Biochemist: The target is 5-carboxymethyl-2-hydroxymuconate isomerase from Acinetobacter, possibly one domain of it. The site is a mostly helical surface, and the binder is a nanobody.

Target: MPQMIVEYSDNIRNLQKQQLLLDLNQALFATGLVDYPKNIKSRIRENHDFLIGFGEDAQAYIHVHIYILTGRNAAEKKQIADALSDALTAFKAYQAKDVEIQLCVELTEMPLQDYRKVSIRF

Starting binder: EVQLVESGGGLVRAGGSLRLSCAASLRSSSLNIPIMGWFRQDPGKEREFVAAIIWSNGITSYPDSVKGRFTISKDNARNAVYLQMNNLKPEDTAVYYCAVLVYDPARPDYYMYWGQGTQVTVSS

A model of the two together, with the target as the first chain:
């Protein structure tokens, strides 16, 4: 672990999904708080059915949810969230016009005792 | 596979500045560097992250303890990173290690390589 789930509204066009995931994974590893790059698993979802507020204004979002194991202090968690927010803000490889885009990062901890990982080779 | 050459350490008074250098020599052109950076360690303590730079886009990362005082930069042609350390404090006294993350496609995995360390001493 860590895990990342990225979701974005489909009124953001031509979003370079693999580049965004790479930028986020590298930003996370560059915090020095992740021991091994392959522990980071990220995925991205396009949302076709979304609503922001009451639907009155042209709105969009890119939302990053980062899941980490417990054991980090508040400063370390802040460093992770800030690094991902900075990377998300710097990422411009998409098309959106006449829309406000909300860029969100959300961090959730989970207990180690509730996590299982096994590696299998084929 | 990878050799790191560090330089620039020494003795400096509190409030002073030092610039550390580290160059990576890759023994194969197929080796890839995604991230390079610096750690430091006091005797008897765990190694502390200091700075990193993402090779492809130049984005940098620092802990709060050095943010605003330390700056990492890179030289792509030399496979080198530099650490500019300003407004040094006695608490910054440590051995500073250059580190490089390398992907090797021939032994497919990521490998972390470390320099031998350079002493930085900040006197009151």
């Amino acid at each position: 672990m860590p895990q990342m789930i990225v979701e974005y509204s489909d009124n953001i066009r031509n979003l370079q999904k693999q580049q965004l995931l790479l930028d986020l994974n590298q930003a996370l590893f560059a915090t020095g708080l992740v021991d091994y790059p392959k522990n980071i698993k990220s995925r991205i979802r396009e949302n076709h059915d979304f609503l922001i507020g009451f639907g009155e204004d042209a709105q969009a979002y890119i939302h990053v949810h980062i899941y980490i194991l417990t054991g980090r202090n508040a400063a370390e968690k802040k460093q992770i969230a800030d690094a991902l927010s900075d990377a998300l803000t710097a990422f411009k490889a998409y098309q959106a016009k006449d829309v406000e885009i909300q860029l969100c990062v959300e961090l959730t901890e989970m207990p180690l005792q509730d996590y299982r990982k096994v590696s299998i080779r084929f | 596979e990878v050799q790191l050459v560090e330089s620039g350490g020494g003795l400096v008074r509190a409030g002073g500045s030092l610039r550390l250098s580290c160059a990576a020599s890759l023994r194969s052109s197929s080796l890839n560097i995604p991230i390079m950076g610096w750690f430091r360690q006091d005797p008897g303590k765990e190694r502390e992250f200091v700075a990193a730079i993402i090779w492809s886009n130049g984005i940098t990362s620092y802990p709060d303890s050095v943010k605003g005082r330390f700056t990492i930069s890179k030289d792509n042609a030399r496979n080198a990173v530099y650490l500019q350390m300003n407004n040094l404090k006695p608490e910054d006294t440590a051995v500073y290690y250059c580190a490089v993350l390398v992907y090797d496609p021939a032994r497919p995995d990521y490998y972390m390589y470390w320099g031998q360390g350079t002493q930085v001493t900040v006197s009151s």

Structural biologist: Every structure and outcome here is computed, and none is measured. Numbering is sequential along each chain, with no antibody scheme. Initially, binder Ile35, Phe49, Ala52, Ile54 and Ser61 gather around target Ala30, while CDR3 meets target Phe29, Tyr36, Pro37 and Lys38.

Biochemist: Quick sanity check on the first trial, Pro34Val: gain, loss, or wash?

Structural biologist: A predicted loss, so the start remains the running best. Either residue at this CDR1 position only grazes target Gln26. Binder Asn57 gains a hydrogen bond to target Asp23, so the contacts don't explain the decline.

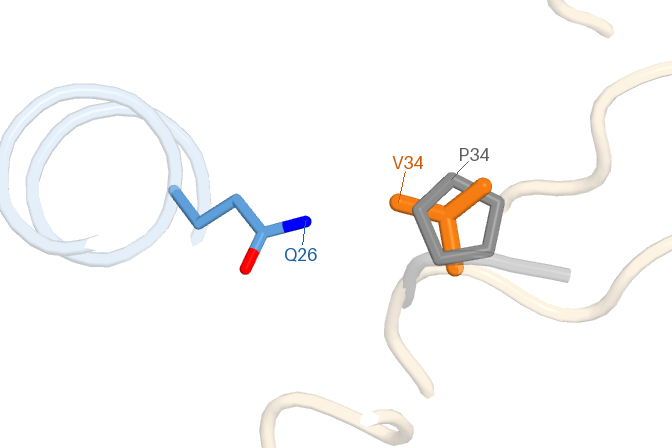
Pro34Val beside target Gln26, with the old side chain gray, the new one orange and the target blue. These views use one predicted model apiece and draw its polar contacts as dashes; the description keeps to bonds found in a majority of the models.

Biochemist: Should Tyr110Leu be considered a gain-of-binding variant?

Structural biologist: No, it is predicted to lose a great deal of binding. In CDR3, Tyr110 rests against target Pro37 and Lys38, whereas the leucine variant cannot be placed reliably. A flat ring may suit the proline and the lysine's hydrocarbon stem better than a branched chain does.

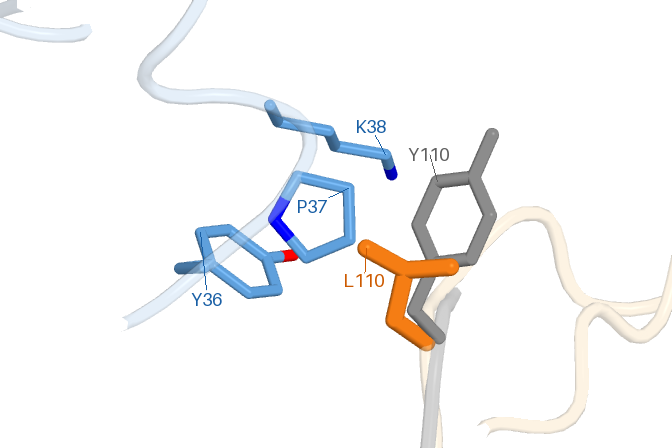
Tyr110Leu laid onto the earlier design's pose, with target Tyr36, Pro37 and Lys38.

Biochemist: Would the binder bind better or worse after Tyr110Trp?

Structural biologist: Far worse, by prediction. The packing against target Pro37 and Lys38 again gives way to an uncertain placement. Being aromatic seems insufficient, so tyrosine's size or hydroxyl may matter too.

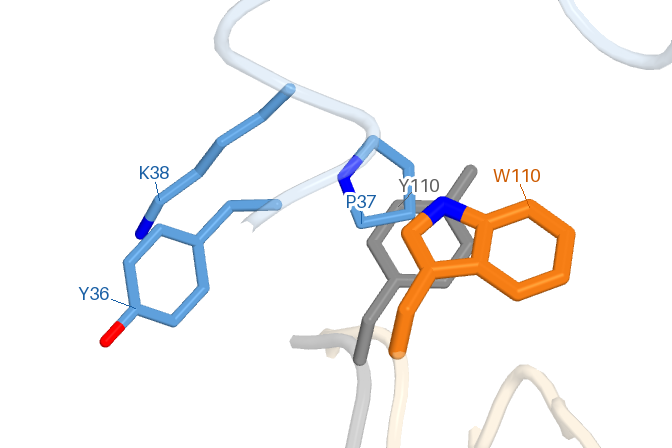
Tyr110Trp with target Tyr36, Pro37 and Lys38.

Biochemist: Is Ile54Val+Ser61Tyr+Pro108Gln an upgrade?

Structural biologist: Yes, a predicted upgrade, and it becomes the running best. In CDR2, Val54 keeps isoleucine's contact with target Gln26 but gives up Ala27 and Ala30. Binder Tyr61 covers target Ala27, Ala30 and Ala83, where serine reaches only Ala30. Those small alanines plausibly leave room for a broad ring.

In CDR3, Gln108 replaces proline's faint contact with target Lys38 with a backbone hydrogen bond. Binder Pro63 also meets target Gln79. The mutations arrive together, so none takes the credit alone.

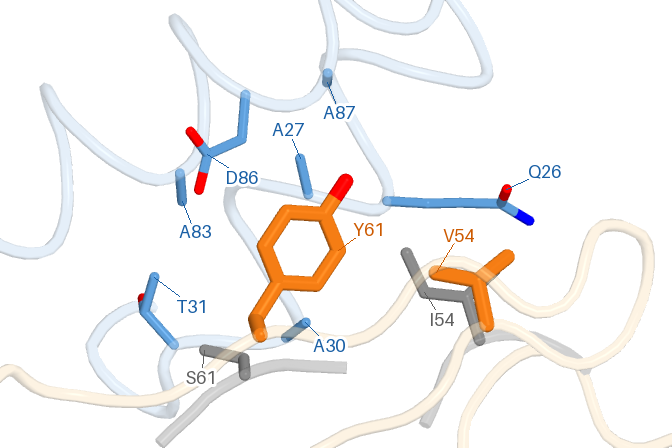
Ser61Tyr and Ile54Val with target residues including Gln26, Ala27, Ala30 and Ala83.

Biochemist: Does Ile59Met weaken or strengthen the association with the target?

Structural biologist: It strengthens the modelled association and is carried forward. In CDR2, Ile59 hardly reaches target Ala90, while methionine settles against both Asp86 and Ala90. Its longer, flexible side chain probably spans the gap to that helix.

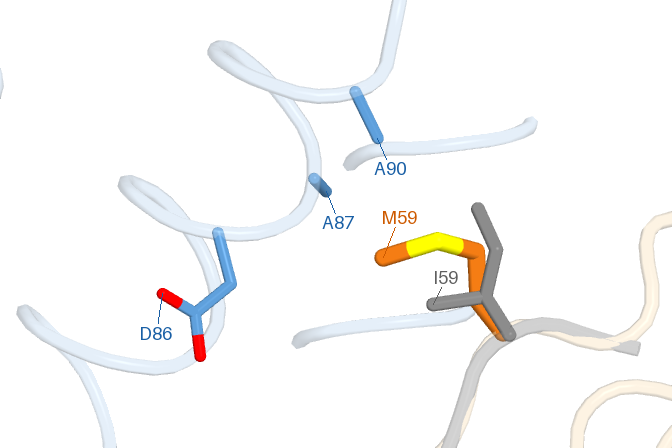
Ile59Met with target Asp86, Ala87 and Ala90.

Biochemist: And Val54Ser: gain, loss, or wash?

Structural biologist: A large predicted loss. Serine trades valine's packing against target Gln26 for a hydrogen bond to it. Binder Tyr61 loses target Ala83, although binder Met59 picks up target Ala87. A hydrogen bond that competes with water may be poor compensation for nonpolar packing.

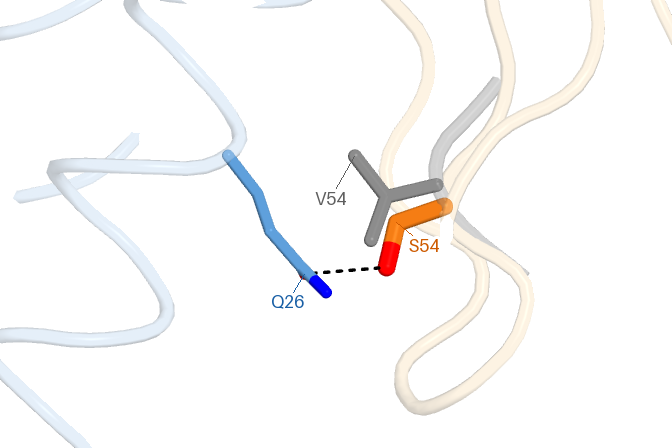
Val54Ser with target Gln26.

Biochemist: Does Leu101His count as a gain-of-binding variant?

Structural biologist: No, computed binding falls sharply. Leu101 in CDR3 lies against target Phe29 and Pro37, and histidine retains only Phe29. Binder Gln108 also loses its hydrogen bond to target Lys38, and binder Asp109 loses its hydrogen bond and packing with target Tyr36. A polar ring on this greasy patch seems to unsettle the wider loop.

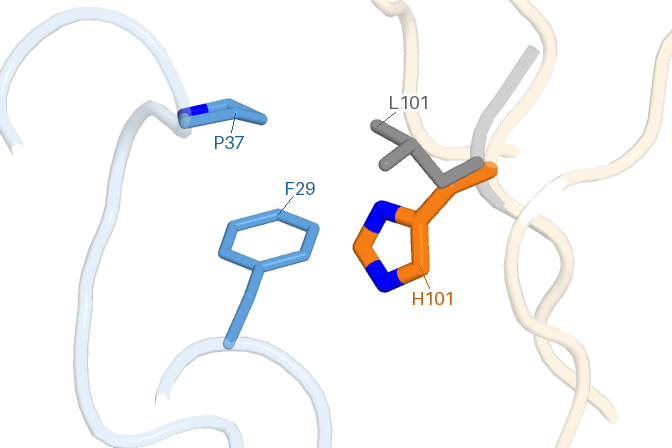
Leu101His with target Phe29 and Pro37.

Biochemist: Would the current running best bind better or worse after Pro34Val?

Structural biologist: Better, the prediction says, so valine is kept. Like proline, it merely brushes target Gln26. The only new feature is binder Glu46 near target Glu76, a pairing of like charges that hardly explains a gain. Since the same mutation hurts the starting design, its effect may depend on the surrounding sequence.

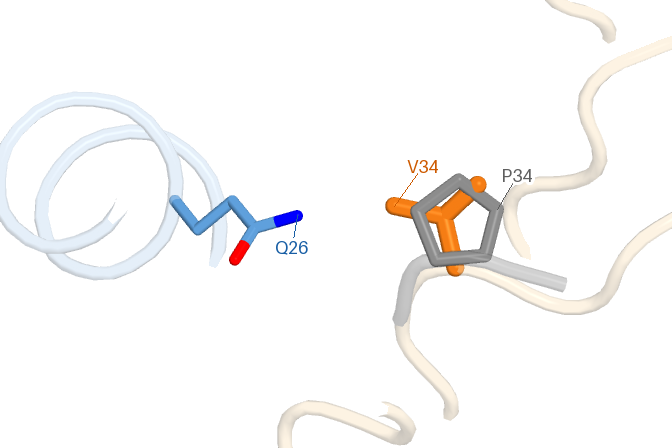
Pro34Val with target Gln26.

Biochemist: Is Ile35Met+Asp109Ile+Tyr110Trp an upgrade?

Structural biologist: No, a steep predicted downgrade. Met35 in CDR1 preserves isoleucine's contacts with target Gln26, Phe29 and Ala30. In CDR3, Ile109 finds no lasting partner, forfeiting aspartate's hydrogen bond and packing with target Tyr36 and its salt bridge to Lys38.

Binder Trp110 holds target Pro37 but not Lys38, and binder Gln108 loses its bond to that lysine. The dismantled polar network is a likely cause, though the three effects cannot be separated.

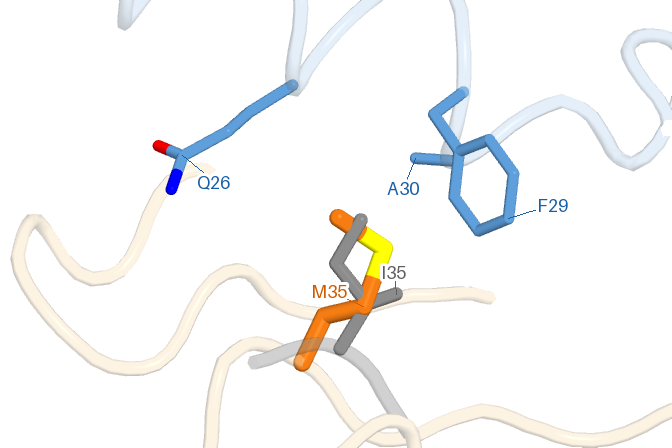
Ile35Met with target Gln26, Phe29 and Ala30.

Biochemist: Does Ile35Ser weaken or strengthen the association?

Structural biologist: It is expected to weaken it greatly. Isoleucine sits against target Gln26, Phe29 and Ala30, and with serine no dependable arrangement emerges. Serine is probably too small and polar to cover that largely hydrophobic helix face.

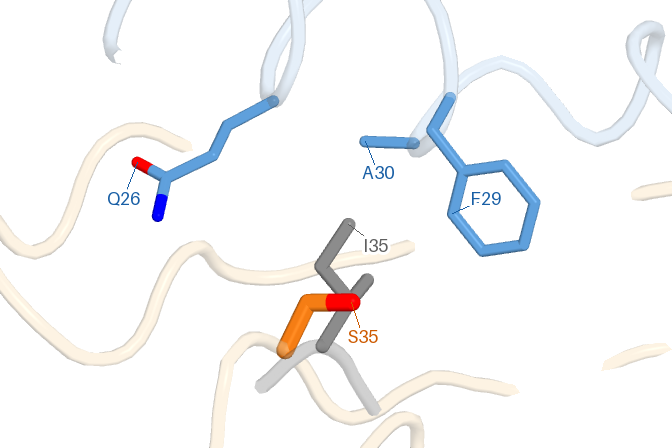
Ile35Ser with target Gln26, Phe29 and Ala30.

Biochemist: Quick check on Tyr61Asn: gain, loss, or wash?

Structural biologist: A heavy loss in predicted binding. Asparagine leaves target Ala27, Ala30 and Ala83, instead touching Thr31 and hydrogen bonding to Gln79. Binder Met59 shifts from target Ala90 to Ala87, and binder Glu46 is no longer near target Glu76. Neither the new bond nor the separated charges appear to repay losing the ring's coverage of two helices.

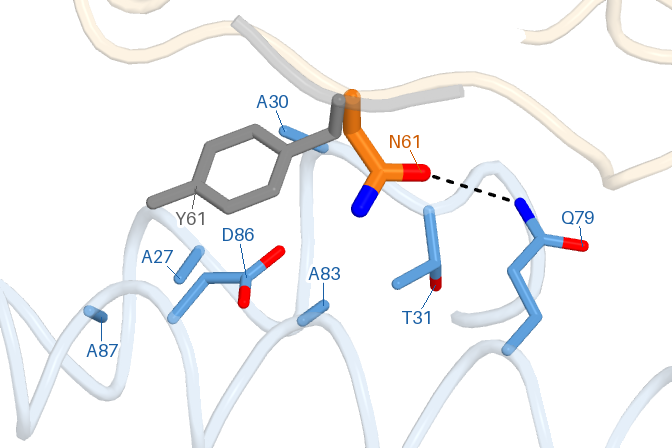
Tyr61Asn with target residues including Ala27, Ala30, Thr31, Gln79 and Ala83.

Biochemist: Should Val34Ile+Asp109Glu+Tyr110Arg be considered a gain-of-binding variant?

Structural biologist: No, modelled binding is far poorer, and the binder's position is too uncertain to assign contacts. Binder Val34 only skims target Gln26, whereas binder Asp109 and Tyr110 together hold target Tyr36, Pro37 and Lys38. Glutamate may overreach, and arginine may repel that lysine, but neither idea is isolated here.

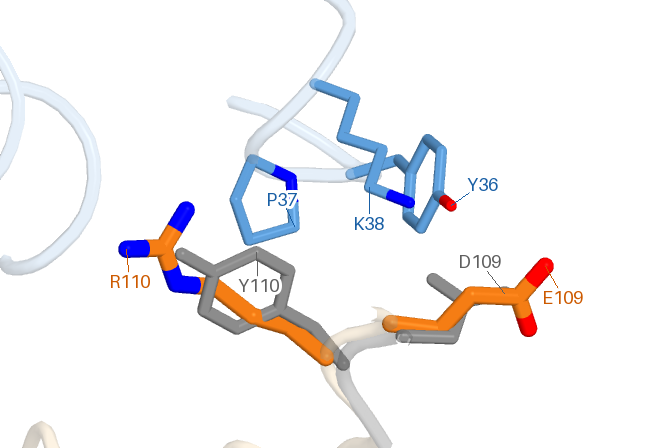
Tyr110Arg and Asp109Glu laid onto the earlier design's pose, with target Tyr36, Pro37 and Lys38.

Biochemist: Would binding be better or worse after Ile35Val+Tyr61His+Tyr110Ile?

Structural biologist: Much worse, as computed, with no trustworthy geometry for the complex. The mutations shrink the side chains covering target Phe29, the alanine patch and Pro37, respectively. Thinning all that packing at once may be too much, though individual shares are unknown.

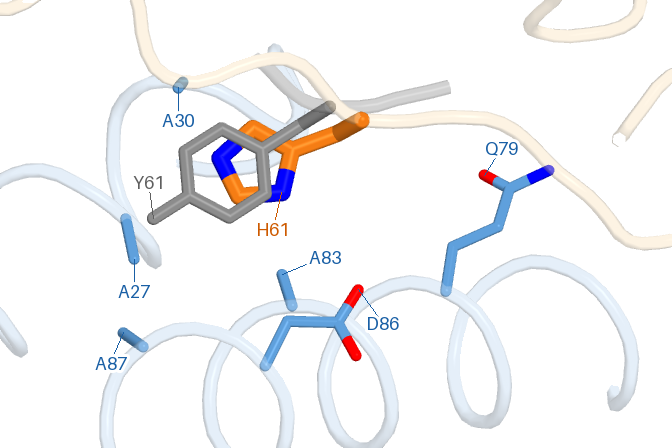
Tyr61His with target residues including Ala27, Ala30 and Ala83.

Biochemist: Is Asn57Tyr+Leu101Phe+Asp109Glu an upgrade?

Structural biologist: No, a major predicted downgrade, without a convincing bound arrangement. In the running best, Asn57 in CDR2 scarcely meets target Asp23, binder Leu101 fits against target Phe29 and Pro37, and binder Asp109 links target Tyr36 and Lys38. Every replacement is larger, so crowding is one possible explanation.

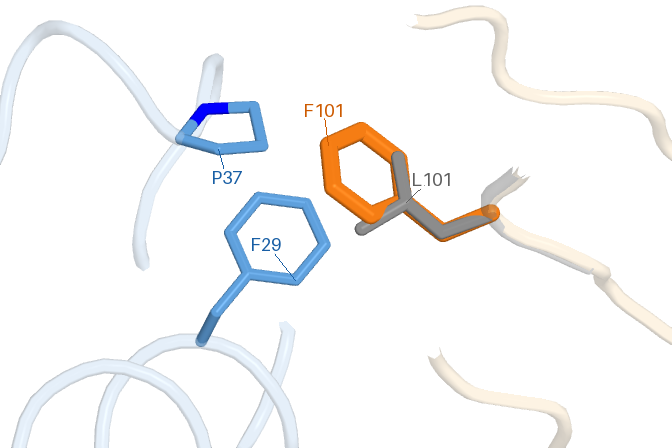
Leu101Phe laid onto the earlier design's pose, with target Phe29 and Pro37.

Biochemist: Does Tyr61Arg+Leu101Ala+Tyr110Gly weaken or strengthen the association?

Structural biologist: It weakens it severely in the prediction, leaving the binder's placement unresolved. Arginine puts a charge where tyrosine covers the target's alanines. The other mutations remove most of the side-chain surface facing target Phe29, Pro37 and Lys38, and glycine may loosen CDR3. Any of these could contribute.

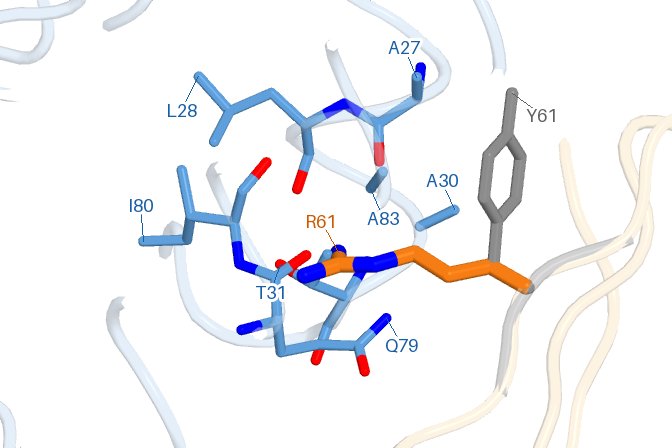
Tyr61Arg laid onto the earlier design's pose, with target residues including Ala27, Ala30 and Ala83.

Biochemist: What about Val54Ile: gain, loss, or wash?

Structural biologist: A predicted wash, so valine stays. Both branched, nonpolar side chains lean on target Gln26, and the extra carbon adds no evident benefit. This reversal suggests that the earlier triple mutation owes its gain mainly to Ser61Tyr, Pro108Gln or both.

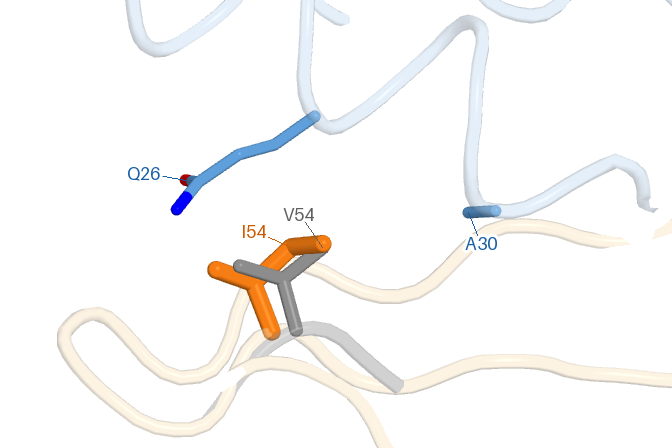
Val54Ile with target Gln26 and Ala30.

Biochemist: Which design comes out best overall?

Structural biologist: The one carrying Pro34Val+Ile54Val+Ile59Met+Ser61Tyr+Pro108Gln. It is predicted to bind far better than the start, and its interface is modelled with confidence.

Final binder: EVQLVESGGGLVRAGGSLRLSCAASLRSSSLNIVIMGWFRQDPGKEREFVAAIVWSNGMTYYPDSVKGRFTISKDNARNAVYLQMNNLKPEDTAVYYCAVLVYDPARQDYYMYWGQGTQVTVSS

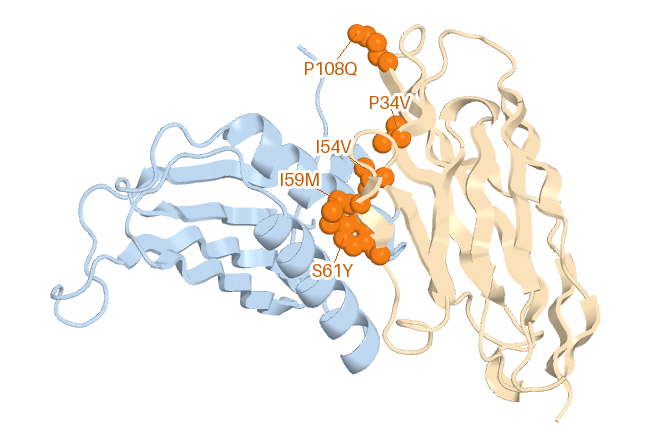
The whole final complex, with the target pale blue, the binder pale orange and side chains that differ from the start as orange spheres.

Biochemist: So what does this target want from a binder?

Structural biologist: The predictions favor nonpolar coverage of its helices. That means binder Ile35 against target Gln26, Phe29 and Ala30, supported by binder Phe49 and Ala52, with valine or isoleucine at position 54. Binder Tyr61 spans the target's alanine patch, and binder Met59 extends to target Ala90. Binder Val34 helps only in the later sequence, for unclear reasons.

In CDR3, they favor Leu101 against target Phe29 and Pro37, and binder Tyr110 over target Pro37 and Lys38. Binder Gln108 and the acidic Asp109 supply polar links to the target's Tyr36 to Lys38 stretch, although neither is changed alone.

They disfavor small polar residues at binder positions 35, 54 and 61, histidine at 101, and leucine or tryptophan at 110. On this surface, trading nonpolar packing for a new hydrogen bond is predicted to cost binding.